# Fitting a nanobody to a GIY-YIG domain-containing protein

A surface that mixes hydrocarbon side chains with polar and charged groups poses a chemical problem: a binder must displace water while compensating the groups that lose it. Here a nanobody (VHH) faces such a site on a GIY-YIG domain-containing protein from Streptomycetaceae. All structures and binding effects described here are computed, not measured in a laboratory.

Target sequence: MTLGDQGGLGNYAEFKLSITQALGDQLAEHLAALTKAPLTAENLAKLPPLKGVYQLYRHGKLVYIGKADKSLPQRLSKHLRKLSGRENTDIDQITFTALSVDEDFNAVTPEELLIKKHQGDGEAPWNYNGFGINDPGRERDTTFFGPDHFDQLYPARLDWVIDGLPVGNVDLKSLLHIAKTNLPYTFRYAYYRDKKKVEFYAGFEIALATSEMTADEFFQLVSAQLPSPWQITVLPGYVVMYPEKLRSKSARKYYIEGESFPPDDLT

Starting nanobody: EVQLVESGGGLVQPGRSLTLSCAASGFTFDRYTMGWYRQAPGKQRELVAAILKRVPIYADSVKGRFTISRDNAKNSIYLQMNSLRPEDTALYYCAALGLRSSEKAYWGQGTQVTVSS

Structure prediction before any mutation:
């Protein structure tokens, strides 16, 4: 209607345009026009190995926005593996969209634009909420994970089947390496990055009768091989093993000398 | 001197049960993985079941039918064999396996289990 007084000057006015918001709006429109596809190895193999942005949906609702710095199918395949190792995900109901994006965005990343746009509407609950982190680090091993944290909602599966185990006598160093490689979540154990100290495990031997077992069976078995004070601690999204008593505010289970304990049984 | 003495073998009909026992002496029993191996004529010796402290391990062919147990007070292990099949016919050996790779394994003399009608 009327062109009003803008700061008391007839020859002056403010025009505000957020290039960031305009770009985010266009990216969101392009992604919204795409057909969601199930997050499967078959569908990911169809993607070109280009960088870009992607969105994950659970039951048709947007849960995560991410970027691939080099390869969309590689990045999304890592997410498929992570989600397959979690409880409560309903993996068959996870879909994705992806958009290849040129690196000409010098000031703002496309991922950040999309996150800002969608989190204002209460969408993308996995962003900045634990999903993008595989190993929170030693400082988080004893701390509290809130009830809405990704790892609390979708904890690491202990019924995951570790396969490729050698039948017969195997040293513990080799066995831990196989399990760490097979598990779809972090298994961090003492000495694994120390070339000298990791040889401690080579002095232990386990007789295996099968080539596969669940993670629960595996951790129970490994804990039986090791003496006090060795302990395996199951945290919401990862597992740690150290020669120390560890009390964690968010532990789900402990394995000690071949027995398992809920967190409220330890003193 | 280490000794492992098996008992409880015999001839049984298919579908029946047997319990094997192994009495151990001459070593610190609770520090060893104890196990049952079997060898049929013309075949290699295979692990049937083992128990490390309280953690049992079973071959796929015996899961759900066989149960290994251990009594540290009696220095003994047991193998409860249910729903026996002709293919379970073998010489069954008790074994003590060291926890460290440098430790020697010890074997019993074996007890024969024959499953036939």
């Amino acid at each position: 209607m009327t062109l009003g007084d803008q700061g008391g000057l007839g020859n002056y006015a403010e025009f505000k345009l957020s290039i960031t918001q305009a770009l985010g709006d266009q990216l969101a429109e392009h992604l919204a026009a795409l057909t969601k596809a199930p997050l499967t190895a078959e569908n990911l193999a169809k993607l070109p190995p280009l960088k870009g942005v992607y969105q994950l949906y659970r039951h048709g609702k947007l849960v995560y926005i991410g970027k691939a710095d080099k390869s969309l199918p590689q990045r999304l395949s890592k997410h498929l593996r992570k989600l397959s190792g979690r409880e409560n995900t309903d993996i068959d109901q996870i879909t994705f969209t992806a958009l290849s994006v040129d690196e000409d965005f010098n000031a703002v990343t496309p991922e950040e634009l999309l996150i800002k746009k969608h989190q204002g509407d209460g969408e993308a609950p996995w962003n900045y909420n634990g999903f993008g982190i595989n190993d929170p680090g030693r400082e988080r091993d004893t701390t509290f994970f809130g009830p809405d944290h990704f790892d609390q909602l979708y904890p690491a599966r202990l019924d995951w089947v570790i396969d490729g185990l050698p039948v017969g006598n195997v040293d513990l160093k080799s066995l831990l390496h196989i399990a760490k490689t097979n598990l779809p979540y972090t298994f961090r154990y003492a000495y694994y990055r120390d070339k000298k100290k990791v040889e401690f495990y080579a002095g232990f031997e386990i007789a295996l009768a099968t080539s596969e077992m669940t993670a629960d069976e595996f951790f129970q078995l490994v804990s039986a091989q090791l003496p006090s004070p060795w302990q395996i601690t199951v945290l919401p999204g990862y597992v740690v093993m150290y020669p120390e008593k560890l009390r964690s505010k968010s532990a789900r289970k402990y394995y000690i000398e071949g027995e398992s304990f809920p967190p409220d049984d330890l003193t | 001197e280490v000794q492992l003495v098996e008992s409880g073998g015999g001839l049984v009909q298919p579908g029946r049960s047997l319990t094997l026992s192994c009495a151990a002496s001459g070593f610190t029993f609770d520090r060893y993985t104890m196990g049952w191996y079997r060898q049929a004529p013309g075949k290699q010796r295979e692990l049937v079941a083992a128990i490390l402290k309280r953690v049992p391990i079973y071959a796929d062919s015996v899961k759900g039918r066989f149960t290994i147990s251990r009594d540290n007070a009696k220095n003994s292990i047991y193998l409860q064999m249910n729903s026996l099949r002709p293919e379970d016919t073998a010489l069954y050996y008790c074994a003590a396996l060291g926890l460290r790779s440098s430790e020697k394994a010890y074997w019993g003399q074996g007890t024969q289990v024959t499953v036939s009608s």

Numbering runs sequentially along each chain, without an antibody scheme. Every mutation is in the nanobody, whose variable loops are called CDRs. Each design is made from, and compared with, the best so far: the current lead. Initially this is the starting nanobody, which has no reliable placement on the target.

## Design 1: p.Leu99Trp

What happens when Leu99 in CDR3 becomes tryptophan?

Prediction: p.Leu99Trp is a poorer predicted binder than the starting nanobody. Tryptophan adds a bulky aromatic ring system, but neither molecule is placed reliably, so contacts cannot explain the loss.

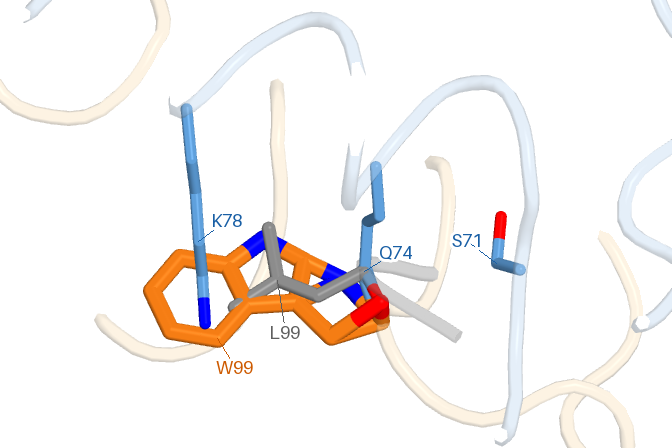
p.Leu99Trp, with the old binder laid onto the new pose, shows the old side chain in gray, the new in orange, and target Ser71, Gln74 and Lys78 in blue. Only one of the repeated predictions is pictured each time, with dashes for its possible hydrogen bonds; a bond that most other predictions lack is treated as absent in the text.

## Design 2: p.Lys53Gly

How does glycine fare in place of Lys53 in CDR2?

Prediction: p.Lys53Gly gives a poorer predicted binder. Glycine removes a positive charge and loosens the backbone, though without a trustworthy pose neither change can be blamed.

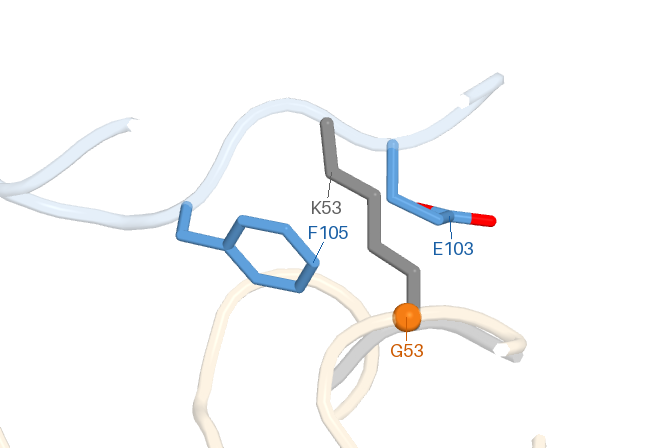
p.Lys53Gly appears with target Glu103 and Phe105, the old binder overlaid on the new pose.

## Design 3: p.Lys53Met

What if Lys53 becomes methionine?

Prediction: With p.Lys53Met, the nanobody is a poorer predicted binder. Methionine keeps much of lysine's length without its charge, hinting that length alone is insufficient. The placement is still uncertain, and the starting nanobody remains the current lead.

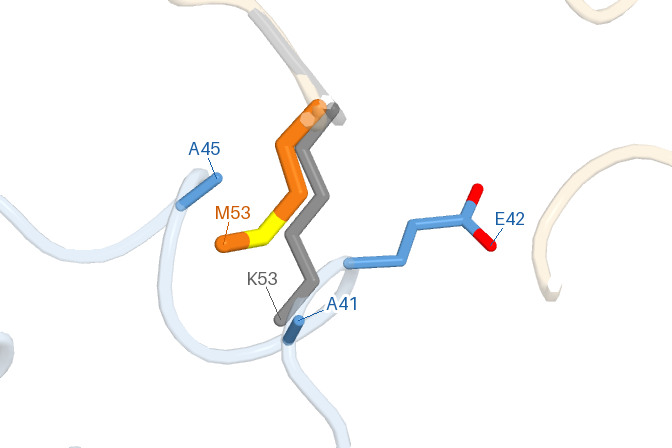
p.Lys53Met appears with target Ala41, Glu42 and Ala45, the old binder overlaid on the new pose.

## Design 4: p.Arg54Lys

Does it matter which positive residue occupies position 54 in CDR2?

Prediction: p.Arg54Lys is a better predicted binder and becomes the current lead. The nanobody now has a credible pose, with Lys54 resting against target Glu259 and forming a salt bridge, a close pairing of opposite charges. Lysine's compact amine may fit here more easily than arginine's broad guanidinium, although there are no reliable arginine contacts to compare.

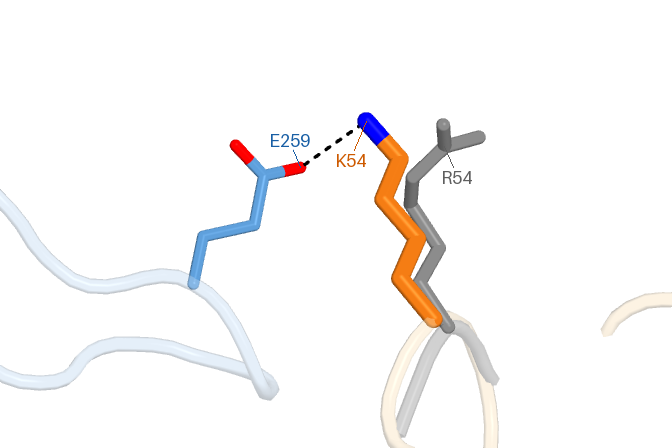
p.Arg54Lys is shown with target Glu259.

## Design 5: p.Leu52Trp

What does tryptophan do in place of Leu52 in CDR2?

Prediction: p.Leu52Trp makes a far poorer predicted binder. Leu52 lies against Ala224 and Gln225 on a target helix, whereas the variant cannot be placed with confidence. The rigid rings probably need more room than this spot offers.

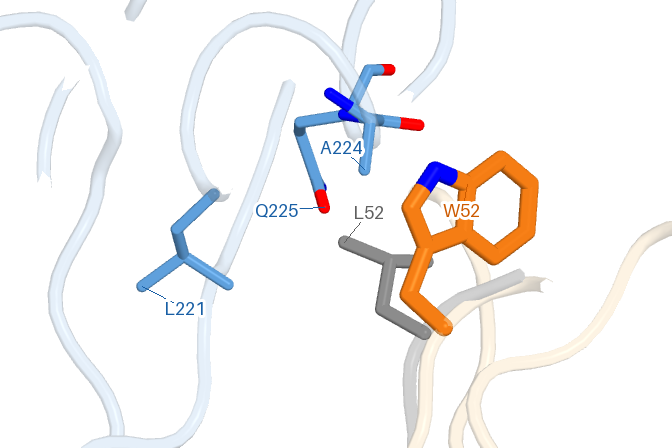
p.Leu52Trp is laid onto the earlier pose, with target Leu221, Ala224 and Gln225.

## Design 6: p.Leu97Ile

What follows from exchanging Leu97 in CDR3 for its isomer?

Prediction: p.Leu97Ile is a comparable predicted binder, and the current lead stays. Leu97 only grazes target Ala207, and isoleucine makes no lasting target contact. Moving the side chain's branch seems to matter little at this fringe of the interface.

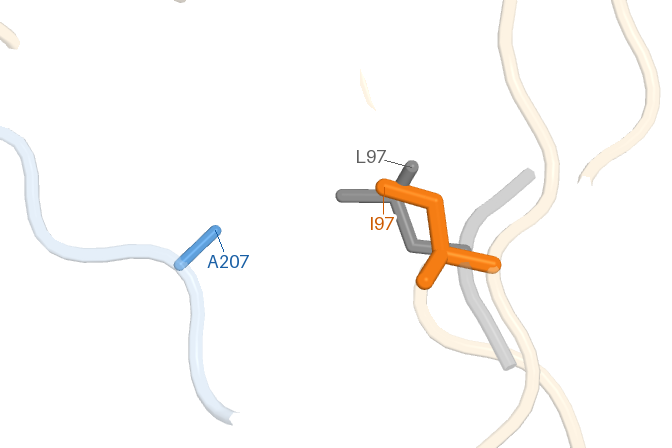
p.Leu97Ile is shown with target Ala207.

## Design 7: p.Val55Asn

How does a polar amide compare with Val55 in CDR2?

Prediction: p.Val55Asn is a much poorer predicted binder. Val55 nestles against target Leu221, Ala224 and Gly258, and with asparagine no dependable pose emerges. This largely nonpolar patch probably strips water from the amide without supplying suitable hydrogen bonds in return.

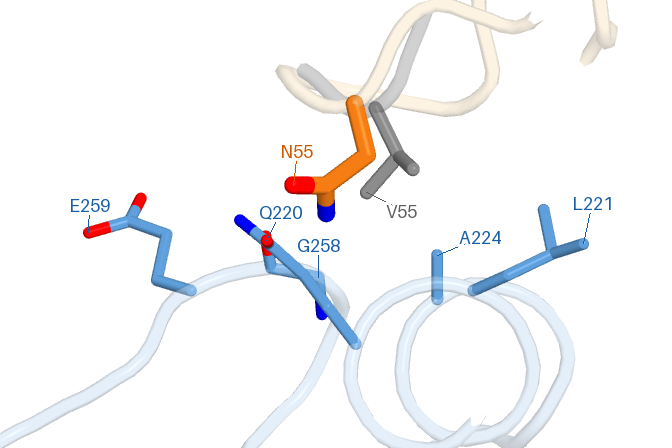
p.Val55Asn is laid onto the earlier pose, with target Gln220, Leu221, Ala224 and Gly258.

## Design 8: p.Lys53Ala

What happens when Lys53 is shortened to alanine?

Prediction: p.Lys53Ala yields a far poorer predicted binder. In the current lead, Lys53 leans on target Ala224, hydrogen-bonds to its backbone and forms a salt bridge with target Glu257. A methyl group can make neither polar interaction, which may explain why the variant has no convincing placement.

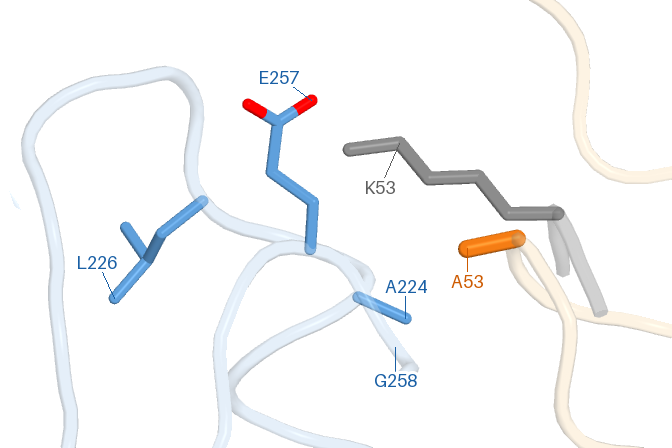
p.Lys53Ala is laid onto the earlier pose, with target Ala224, Leu226 and Glu257.

## Design 9: p.Leu97Phe

How does an aromatic ring fare at position 97?

Prediction: With p.Leu97Phe, the design is a poorer predicted binder. Leucine's light touch on target Ala207 gives way to an uncertain pose. Since isoleucine is tolerated, the ring's size or shape may be responsible, but so faint a contact cannot settle the matter.

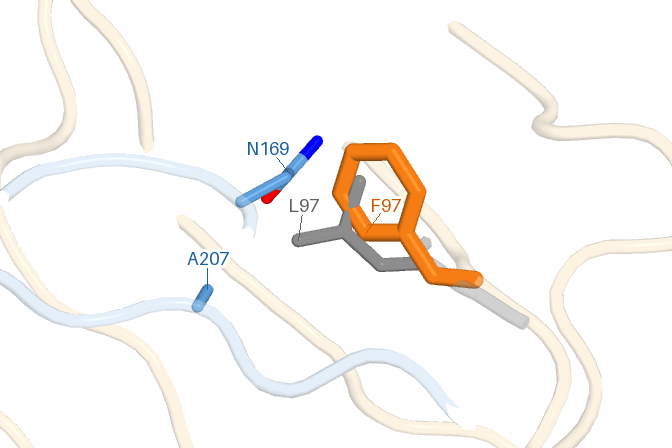
p.Leu97Phe is shown with target Asn169 and Ala207.

## Design 10: p.Leu99Asp

What does a negative charge do at position 99?

Prediction: p.Leu99Asp is a far poorer predicted binder. The backbone of Leu99 hydrogen-bonds to target Gln225 and to the backbone of target Glu205, while the variant lacks a reliable pose. Aspartate could in principle make the same bonds, but its charge may be unwelcome near Glu205. Given that tryptophan also loses ground, a medium-sized nonpolar side chain may best position this backbone.

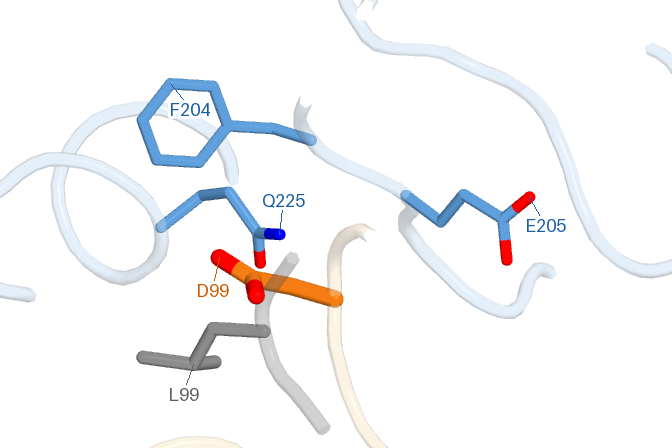
p.Leu99Asp is laid onto the earlier pose, with target Phe204, Glu205 and Gln225.

## Design 11: p.Ser101Lys

What if Ser101 in CDR3 becomes lysine?

Prediction: p.Ser101Lys produces a far better predicted binder and joins Lys54 in the current lead. Both serine and lysine make a backbone-to-backbone hydrogen bond with target Gly203 and lie against target Glu205, so the contacts alone do not explain the gain. General attraction between the new positive charge and the acidic Glu205 is plausible, even without a salt bridge.

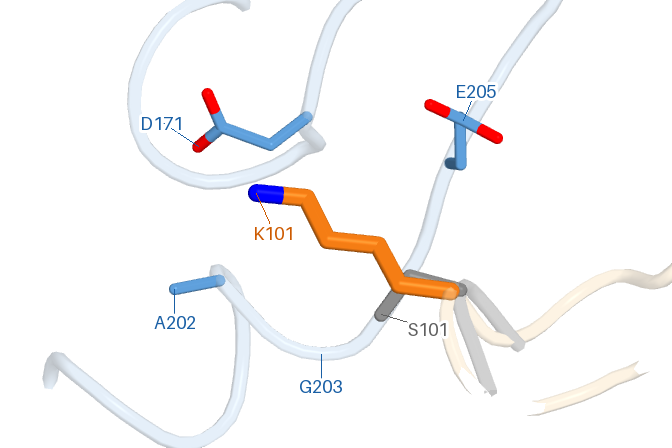
p.Ser101Lys is shown with target Asp171, Ala202, Gly203 and Glu205.

## Design 12: p.Lys53Arg

How does arginine compare with lysine at position 53?

Prediction: p.Lys53Arg is a much poorer predicted binder. Arginine keeps the hydrogen bond to the backbone of target Ala224 and, like lysine in the current lead, rests against Ala224 and Glu257. The salt bridge with Glu257 disappears, however, suggesting that the charge must be precisely placed.

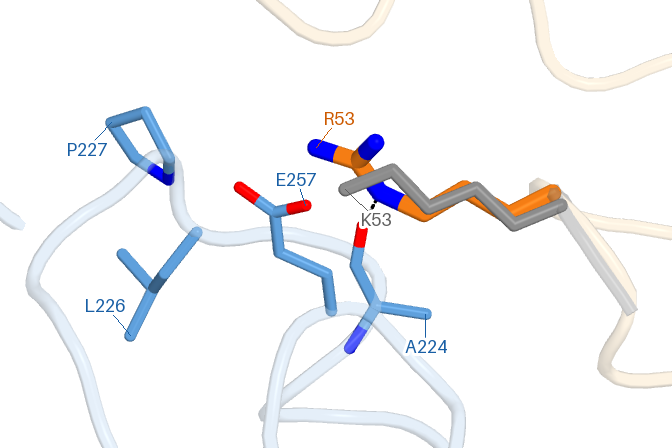
p.Lys53Arg is shown with target Ala224, Leu226, Pro227 and Glu257.

## Design 13: p.Ile57Asn

What happens when Ile57 in CDR2 becomes asparagine?

Prediction: p.Ile57Asn gives a better predicted binder and is carried forward with Lys54 and Lys101. Ile57 sits against target Leu221, whereas Asn57 hydrogen-bonds to the backbone of target Ala207 and Ala209 and touches Leu208. Elsewhere, nanobody Leu47, Leu52 and Leu99 gain packing against target Leu208, Leu221 and Gln225, respectively. Nanobody Lys53 loses its packing against Glu257 but keeps the salt bridge.

The amide finds backbone partners here, which probably repays the cost of burying it and may help neighboring residues settle.

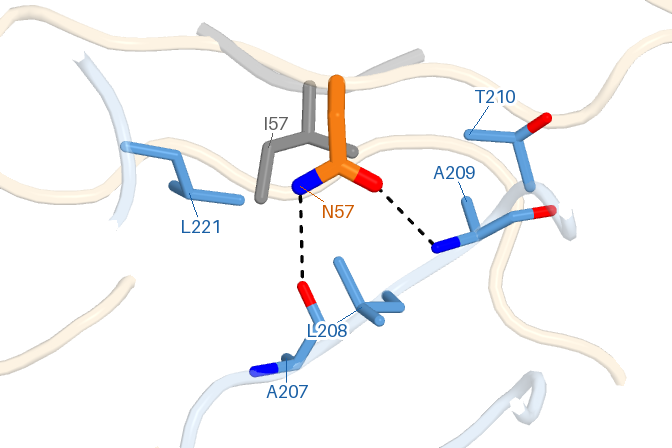
p.Ile57Asn is shown with target Ala207, Leu208, Ala209 and Leu221.

## Design 14: p.Ala105Asn

What does asparagine do in place of Ala105 in CDR3?

Prediction: p.Ala105Asn leaves the nanobody about as good a predicted binder and is not retained. Alanine has no consistent target contact, and asparagine merely brushes target Asn169, apparently too lightly to matter.

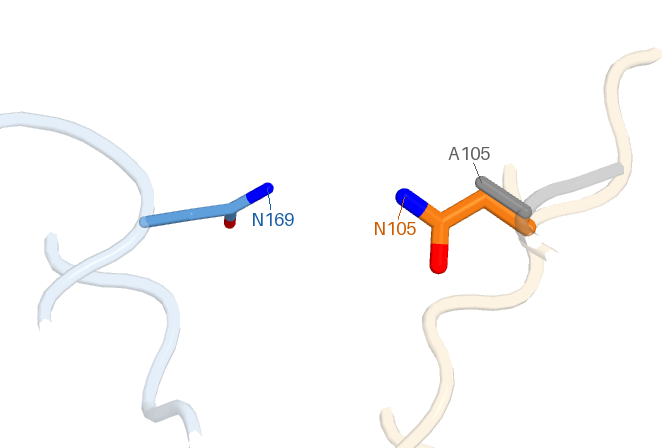
p.Ala105Asn is shown with target Asn169.

## Design 15: p.Lys101Arg

How does arginine compare with lysine at position 101?

Prediction: p.Lys101Arg is a similar predicted binder, so Lys101 stays. Arginine preserves the backbone hydrogen bond with target Gly203 and the packing against target Glu205, and adds a salt bridge to Glu205. That extra contact brings no clear benefit, perhaps because either long, positive side chain already supplies the useful attraction.

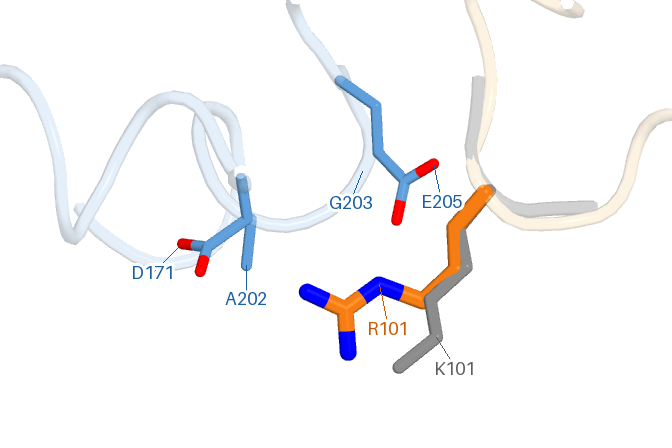
p.Lys101Arg is shown with target Asp171, Ala202, Gly203 and Glu205.

## Design 16: p.Lys53Asn

What follows from placing a neutral amide at position 53?

Prediction: p.Lys53Asn makes a poorer predicted binder. Asparagine only skims target Ala224 and Glu257, losing lysine's hydrogen bond and salt bridge, and nanobody Leu99 no longer packs against target Gln225. The amide seems to lack both the reach and the charge for this role.

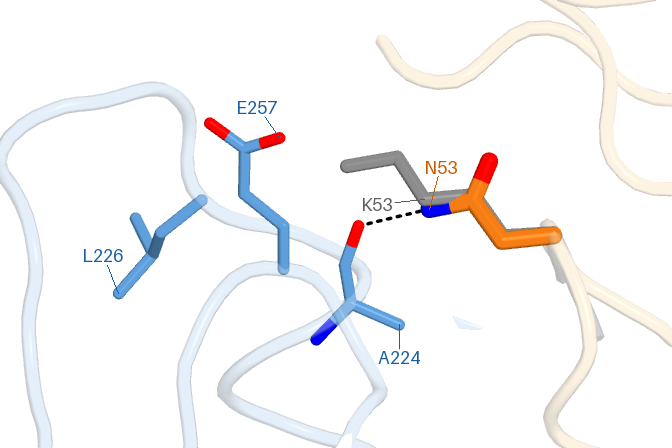
p.Lys53Asn is shown with target Ala224, Leu226 and Glu257.

## Design 17: p.Lys53Ser

How does serine's small hydroxyl side chain fare at position 53?

Prediction: With p.Lys53Ser, the nanobody is a poorer predicted binder. Lysine's bonds to target Ala224 and Glu257 are reduced to glancing contacts. Nanobody Lys101 gains a hydrogen bond to the backbone of target Ala202, but this apparently does not compensate.

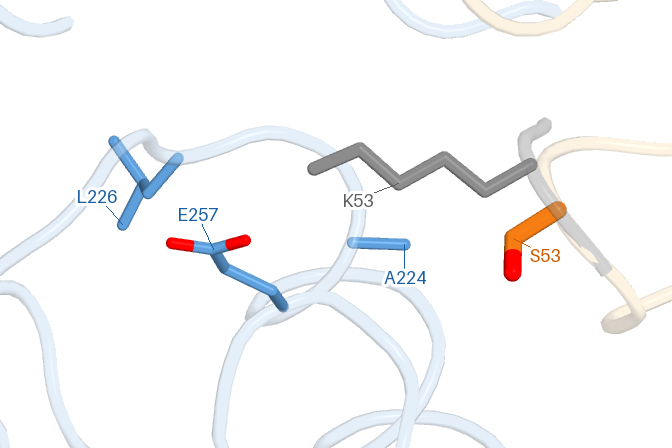
p.Lys53Ser is shown with target Ala224, Leu226 and Glu257.

## The final lead: p.Arg54Lys/p.Ile57Asn/p.Ser101Lys

Design 13 is the best overall. It is a far better predicted binder than the starting nanobody, and its interface is modelled with confidence.

Final nanobody: EVQLVESGGGLVQPGRSLTLSCAASGFTFDRYTMGWYRQAPGKQRELVAAILKKVPNYADSVKGRFTISRDNAKNSIYLQMNSLRPEDTALYYCAALGLRKSEKAYWGQGTQVTVSS

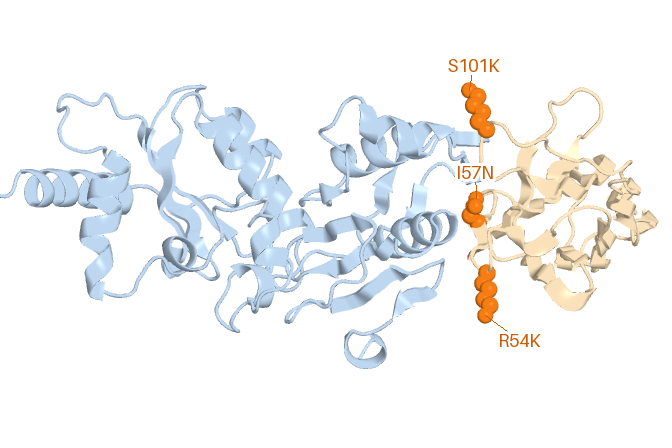
The final complex shows the target in pale blue and the nanobody in pale orange, with the side chains of p.Arg54Lys/p.Ile57Asn/p.Ser101Lys as orange spheres.

## What this target wants from a binder

In CDR2, the predictions favor modest nonpolar side chains, Leu52 and Val55, against the target helix bearing Leu221 and Ala224. Lysines at 53 and 54 pair with target Glu257 and Glu259, and Lys53 outperforms every replacement tried. At 57, the preference is for an amide that bonds to the backbone of target Ala207 and Ala209.

In CDR3, they favor leucine at 99 and a long, positive residue at 101, with backbones hydrogen-bonded to target Glu205 and Gly203. Nanobody Arg100 rests on target Phe204, framework Leu47 covers target Ala207 to Ala209, and framework Asp60 hydrogen-bonds to target Thr210, although no mutation tests these positions.

The predictions argue against aromatic bulk at 52, 97 or 99, asparagine at 55, aspartate at 99, and arginine at 53 or 54. The same exchange can have different effects in different places: arginine stands in for lysine at 101 but not at 53, and asparagine is favored at 57, where it finds backbone partners, but not on the nonpolar patch facing 55.